# A minibinder against a TPR domain protein from Onchocercidae

Target, a TPR_REGION domain-containing protein: MEWRNELDLYESGLQVCPNNAKIHYNIAKIMADNGDINRATVNYINALRLNPTYENAMNNLANIYLKYDRNIEAEQLLRKAIKIRPSFAAAWMNLGLAQLAQKRYKVNI

Starting binder, 72 residues: DDDDDDDEKLKRLILKALNFLRFIADVLENNPGISKRKIKKLLDTYQELVKEVKEADDDDDDDDVQIAEFKV

The site is mostly helical. The binder's two helices rest on a nonpolar patch that includes target Ala89, Trp92, Met93, Leu97 and Leu100. Its C-terminal loop runs past target Asn56, Asn59, Asn60 and Asn94, with Lys29 and Arg85 offering positive charges nearby.

All structures and binding effects here are predicted, and none has been measured. Each round adds mutations to the best design so far, initially the starting binder.

## The loop and the helix faces

Round 1. Does Asp64→Tyr + Ile67→His enhance predicted binding to the target?

Result: No, it greatly reduces predicted binding. Binder Asp64 forms a salt bridge with target Lys29, and binder Ile67 rests on target Ala90 and Met93. The variant cannot be placed reliably, so its contacts are unknown. A polar histidine may suit that nonpolar spot poorly, but neither mutation is tested alone.

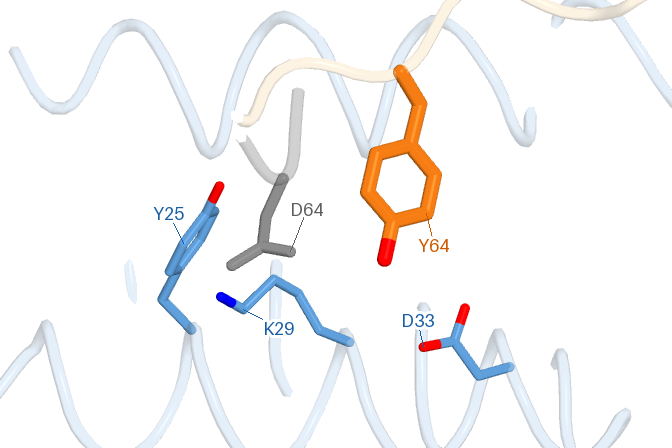
Asp64→Tyr laid onto the earlier pose near target Tyr25, Lys29 and Asp33, with the old side chain gray, the new one orange and target residues blue. Only one of the repeated predictions is pictured each time, with dashes for its possible hydrogen bonds; only those that persist from model to model count as bonds in the text.

Round 2. How does Ala17→Ile + Leu21→Val + Ala68→Tyr stack up against the best design so far?

Result: Far behind it in predicted binding, with no dependable bound structure. Binder Ala17 and Ala68 sit against target Met93 and Leu66 respectively, where larger side chains may not fit. Valine also shortens the side chain that reaches target Leu97 and Leu100.

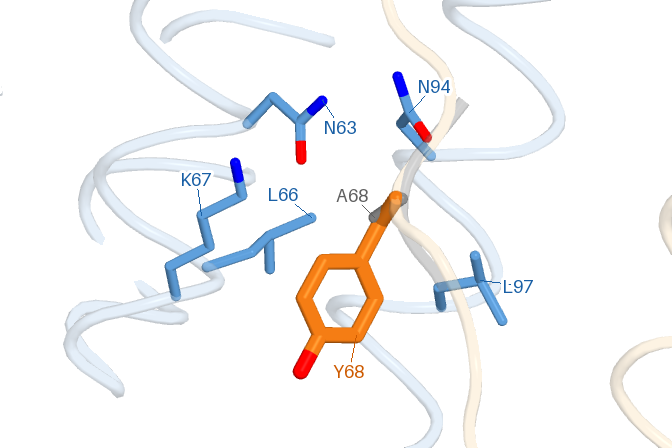
Ala68→Tyr beside target Asn63, Leu66 and Asn94.

Round 3. Does Ile14→Thr + Ala17→Lys + Ala25→Asn leave predicted affinity intact?

Result: No, predicted affinity drops sharply. The three original side chains meet nonpolar target residues, including Trp92, Met93 and Leu100. The variant's placement is uncertain, but all three replacements are polar and probably costly to bury there.

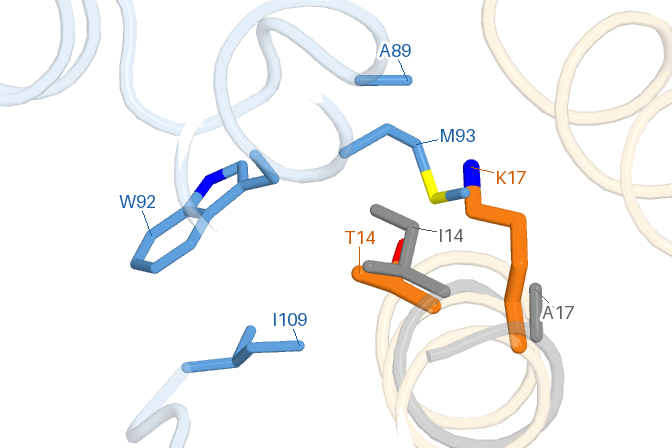
Ile14→Thr + Ala17→Lys overlaid on the earlier pose, with target Ala89, Trp92, Met93 and Ile109.

Round 4. Should I prioritize Val53→Phe + Ala68→Ser when choosing which binders to make?

Result: No, deprioritize it; predicted binding falls steeply. Binder Val53 touches target Met93, while binder Ala68 touches target Leu66 and hydrogen-bonds through its backbone to target Asn94. No clear binding mode emerges afterward. The ring may crowd the first site, or the hydroxyl may disturb the second.

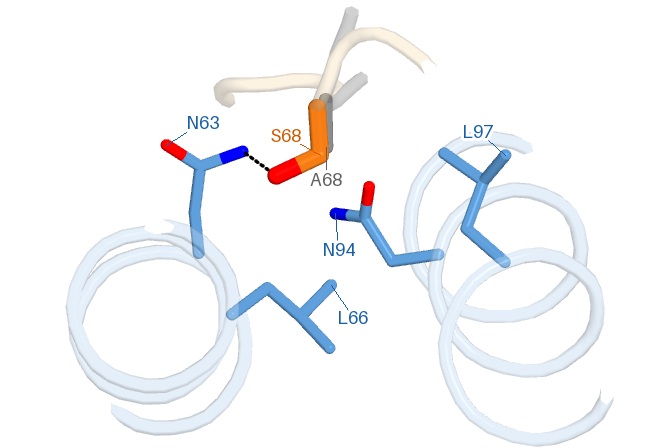
Ala68→Ser among target Asn63, Leu66, Asn94 and Leu97.

Round 5. Is Leu21→Ile + Ala25→Gln expected to enhance binding?

Result: No, computed binding is much weaker. Both original residues contact target Leu100, and binder Leu21 also meets target Leu97. Isoleucine branches closer to the backbone and glutamine is long and polar, so either might spoil the fit, though there is no reliable structure to check.

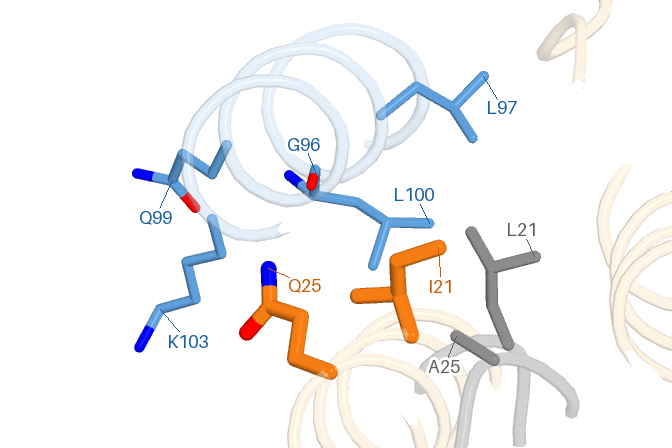
Leu21→Ile + Ala25→Gln near target Gly96, Leu97 and Leu100.

Round 6. How does Leu18→Gly + Val65→Leu compare with the best design so far?

Result: Behind it in predicted binding. Binder Leu18 lies against target Met93 and Val107, and binder Val65 against target Asn56, Phe88 and Ala90. The new contacts are uncertain. Glycine removes a nonpolar side chain and may loosen the helix, while leucine may fit the loop's niche less well.

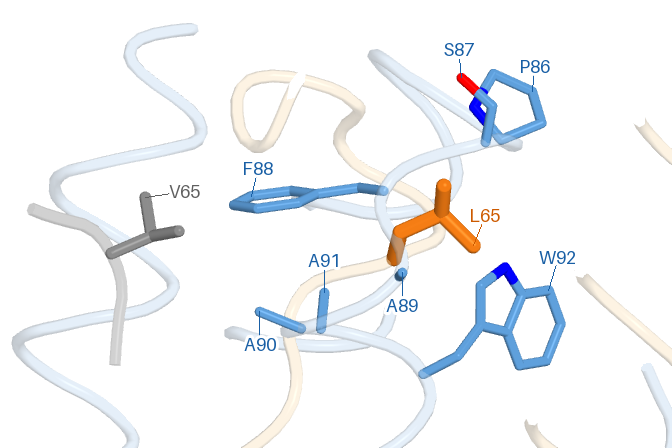
Val65→Leu superimposed on the earlier pose, near target Phe88, Ala89 and Ala90.

Round 7. Does Leu10→Met + Leu21→Phe + Gln66→Asn preserve modelled affinity?

Result: No, modelled affinity drops a long way, and the binder has no settled position. Binder Leu10 and Leu21 originally cover target Ala89, Leu97 and Leu100, while the backbone of binder Gln66 bonds to target Asn59, Asn60 and Asn94. Asparagine could keep those backbone bonds, so the contacts do not identify the cause.

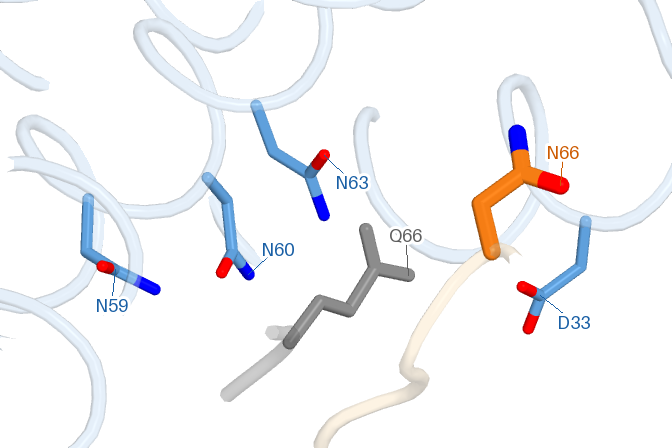
Gln66→Asn laid onto the earlier pose beside target Asn59, Asn60 and Asn63.

Round 8. Should Leu18→Phe + Asp59→Glu + Asp64→Leu be a priority to make?

Result: No; predicted binding falls. Binder Asp59 and Asp64 pair with target Arg85 and Lys29 respectively. Glutamate keeps its charge, leucine has none, and phenylalanine adds bulk near target Met93. Without a trustworthy model of the complex or a separate test, their effects remain unresolved.

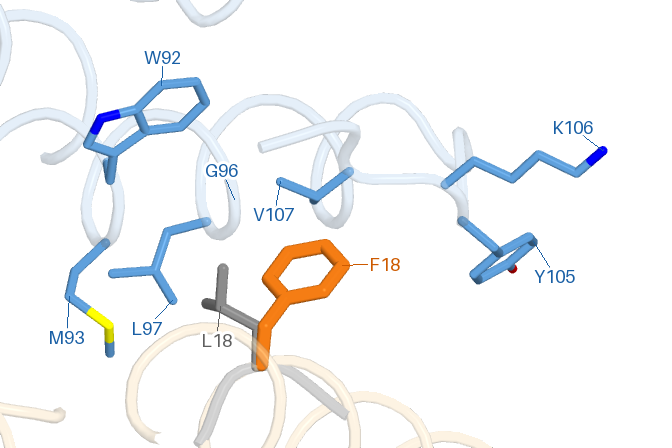
Leu18→Phe overlaid on the earlier pose near target Trp92, Met93, Gly96 and Val107.

Round 9. Does Arg22→Lys + Asp57→Phe + Ile67→Val strengthen predicted binding?

Result: No, it weakens predicted binding greatly. Binder Arg22 contacts target Tyr105, binder Asp57 target Ala89, and binder Ile67 target Ala90 and Met93. The variant finds no convincing placement. A bulky ring at the end of helix 2, or less packing from valine, could contribute.

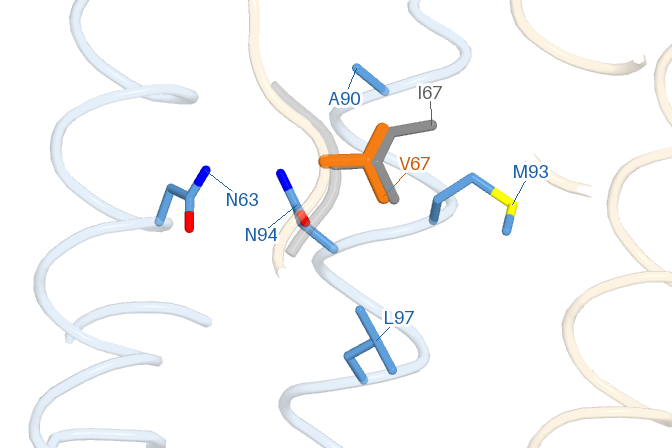
Ile67→Val beside target Ala90, Met93 and Asn94.

Round 10. How does Asp7→Lys + Asp64→Gly stack up against the best design so far?

Result: Ahead of it in predicted binding, and both mutations are carried forward. Binder position 7 has no lasting target contact before or after. Binder Gly64 gives up the packing and salt bridge with target Lys29 but keeps the backbone hydrogen bond to target Asn60. Glycine may allow a loop shape that aspartate, tyrosine and leucine disfavor, and the pair may ease repulsion within the binder's acidic stretches. Neither mutation can be credited alone.

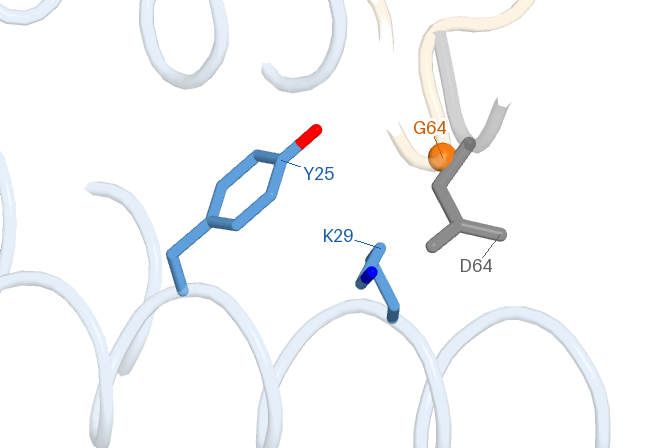
Asp64→Gly near target Tyr25 and Lys29.

## The helices around target Ala89 and Met93

Round 11. Does Leu15→Met + Leu21→Tyr + Tyr46→Phe leave predicted affinity intact?

Result: No, predicted affinity drops. Binder Tyr21 still meets target Leu97 and Leu100, and binder Phe46 still meets target Met93, but position 15 loses target Ile109. Binder Ala25 also leaves target Leu100, while binder Ile14 and Val53 trade partners between target Ala89 and Met93. This suggests that the helices settle into a less favorable position.

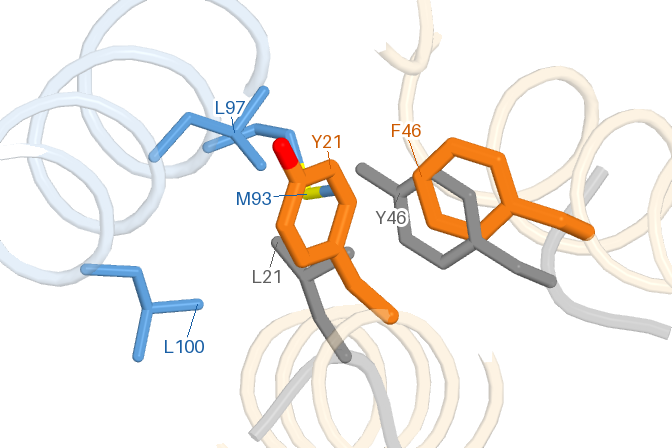
Leu21→Tyr + Tyr46→Phe with target Met93, Leu97 and Leu100.

Round 12. Should I put Glu29→Lys + Val50→Thr + Asp57→Val high among the binders to make?

Result: No, move it down; computed binding falls. Binder Val57 only grazes target Ala89, where aspartate makes firm contact, and binder Thr50 stays as marginal to target Met93 as valine. The looser contact at position 57 may outweigh several gains, including binder Lys29 against target Tyr105 and a salt bridge from binder Lys71 to target Asp69.

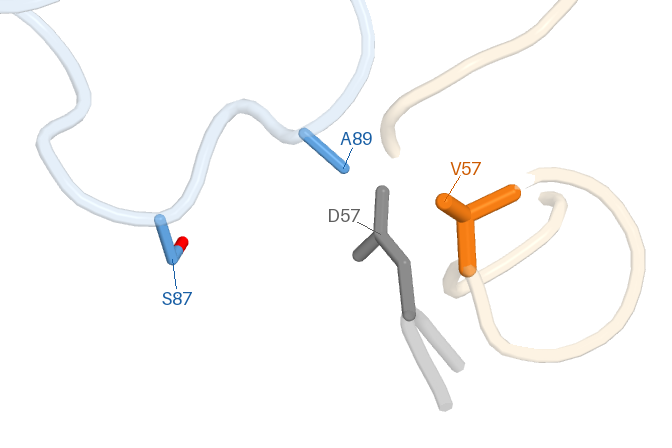
Asp57→Val beside target Ser87 and Ala89.

Round 13. Does Leu10→Ala + Leu13→Ala + Val50→Lys enhance modelled binding?

Result: Yes, it enhances modelled binding, and all three mutations are carried forward. Binder Lys50 lies against target Met93, which valine scarcely reaches, probably using the nonpolar stem of its side chain. Binder Ala10 releases target Ala89, and position 13 stays off the interface.

Elsewhere, binder Val53, Tyr46 and Leu21 gain target Ala89, Leu97 and Gly96 respectively, while binder Leu18 loses target Met93 and binder Leu21 loses target Leu100. The smaller alanines may let the helices reseat, but the gain belongs to the set.

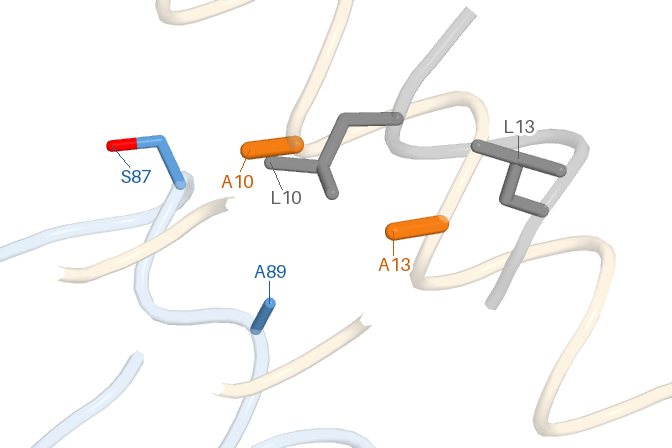
Leu10→Ala + Leu13→Ala with target Ser87 and Ala89.

## The loop and the rim of the nonpolar patch

Round 14. Where does Leu18→Phe + Glu69→Pro stand against the best design so far?

Result: Far behind it in predicted binding, with no reliable bound arrangement. Binder Leu18 only brushes target Trp92 and Gly96, as binder Glu69 does target Leu97, so lost contacts explain little. Proline restricts the backbone and might disrupt the neighboring bond from binder Ala68 to target Asn94.

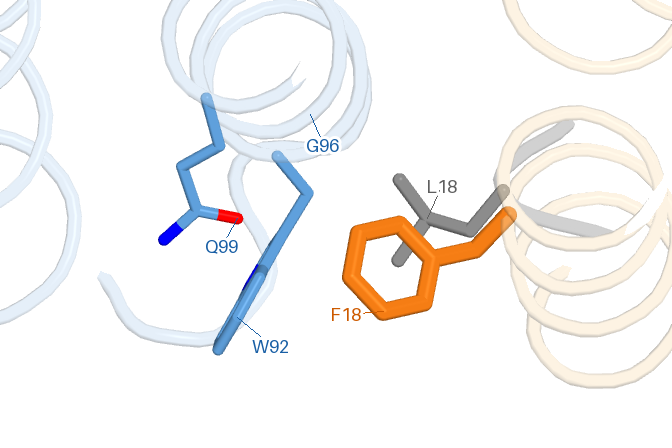
Leu18→Phe near target Trp92, Gly96 and Gln99.

Round 15. Does Ala10→Asn + Asp62→His + Lys71→Phe keep computed affinity intact?

Result: No, computed affinity drops sharply. Binder Asp62 bonds to target Asn56 and pairs with target Arg85. Binder Lys71 pairs with target Asp69 and bonds to the backbone of target Leu66 and Lys67. The variant's contacts cannot be trusted, but losing these charged anchors seems a likelier cause than changing binder Ala10, which hardly reaches target Ser87.

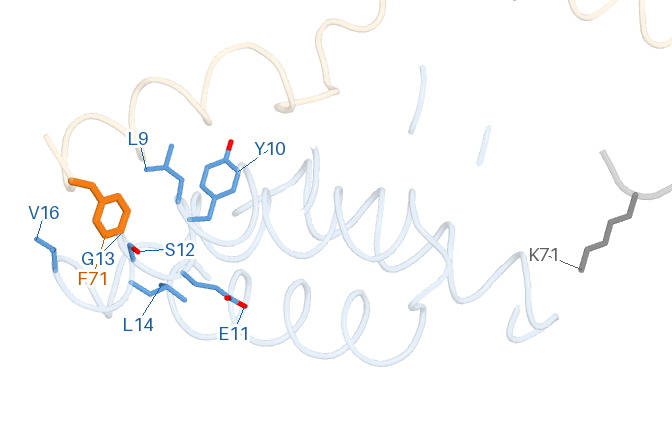
Lys71→Phe laid onto the earlier pose, with target Leu9, Tyr10, Glu11 and Leu14.

Round 16. Should I prioritize Leu15→Val + Leu18→Phe?

Result: There is no particular reason to; predicted binding is about unchanged, and the pair is not kept. Binder position 15 has no persistent contact either way. Binder Phe18 settles onto target Trp92 and Gly96, and binder Asp61 gains a salt bridge to target Lys22, but binder Asp63 loses its links to target Tyr25 and Lys29. These changes may cancel. Phenylalanine's tolerance here points toward proline as the problem in round 14.

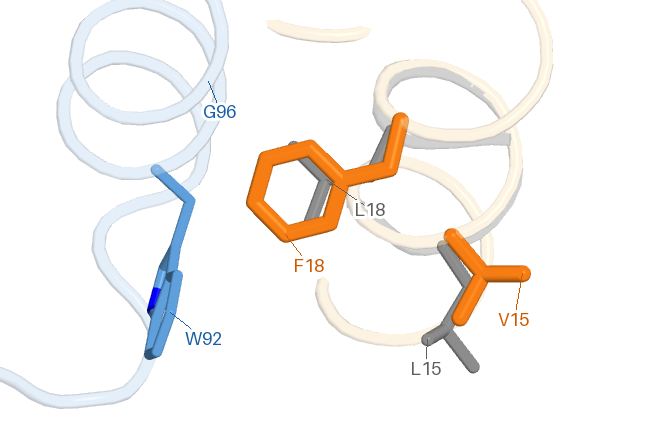
Leu15→Val + Leu18→Phe with target Trp92 and Gly96.

Round 17. Does Leu49→Asp + Asp57→Tyr enhance predicted binding?

Result: No, it reduces predicted binding. Binder Asp57 hydrogen-bonds to the backbone of target Ala89 and Ala90, as aspartate often does at the start of a helix. Tyrosine touches both residues without those bonds. Binder Asp49 loses leucine's faint contact with target Met93, which also exchanges binder Lys50 for binder Ile14 and Leu18. The missing hydrogen bonds are a plausible cause, consistent with the phenylalanine and valine variants at position 57, though none isolates it.

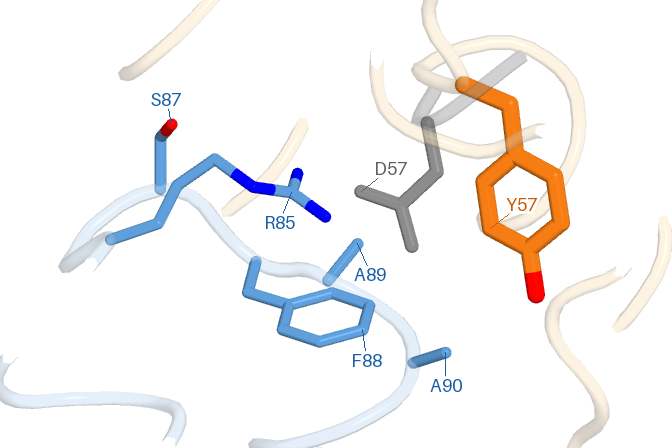
Asp57→Tyr beside target Phe88, Ala89 and Ala90.

## The whole interface

The best design overall comes from round 13 and is predicted to bind far better than the start, with a confidently modelled interface. It carries Asp7→Lys + Leu10→Ala + Leu13→Ala + Val50→Lys + Asp64→Gly.

Final binder: DDDDDDKEKAKRAILKALNFLRFIADVLENNPGISKRKIKKLLDTYQELKKEVKEADDDDDDDGVQIAEFKV

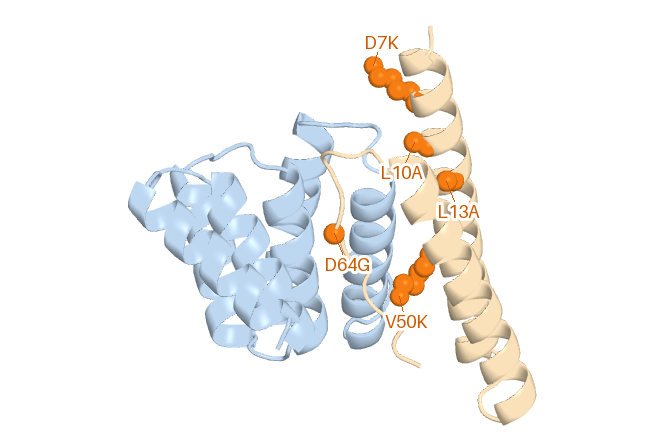
The final complex, with the target pale blue, the binder pale orange and side chains that differ from the start as orange spheres.

Because every round combines mutations, preferences at single positions are inferences. Over the target patch from Ala89 to Leu100, the predictions favor closely fitted, largely nonpolar binder side chains: Ile14, Leu21 and Val53, small alanines at 17 and 25, the ring of Tyr46 and the long stem of Lys50. At position 57 they favor aspartate, which can accept hydrogen bonds from the target backbone.

Along the target's asparagines, they favor a loop that bonds through its backbone at binder Gly64, Gln66 and Ala68, with Val65 and Ile67 supplying nonpolar contact. On either side, binder Asp62 and Lys71 complement target Arg85 and Asp69.

The predictions disfavor variants that put polar groups at binder positions 14, 17, 25 or 67, reshape Leu21, add rings at 53, 57 or 68, place proline at 69, or remove the charges at 62 and 71 together.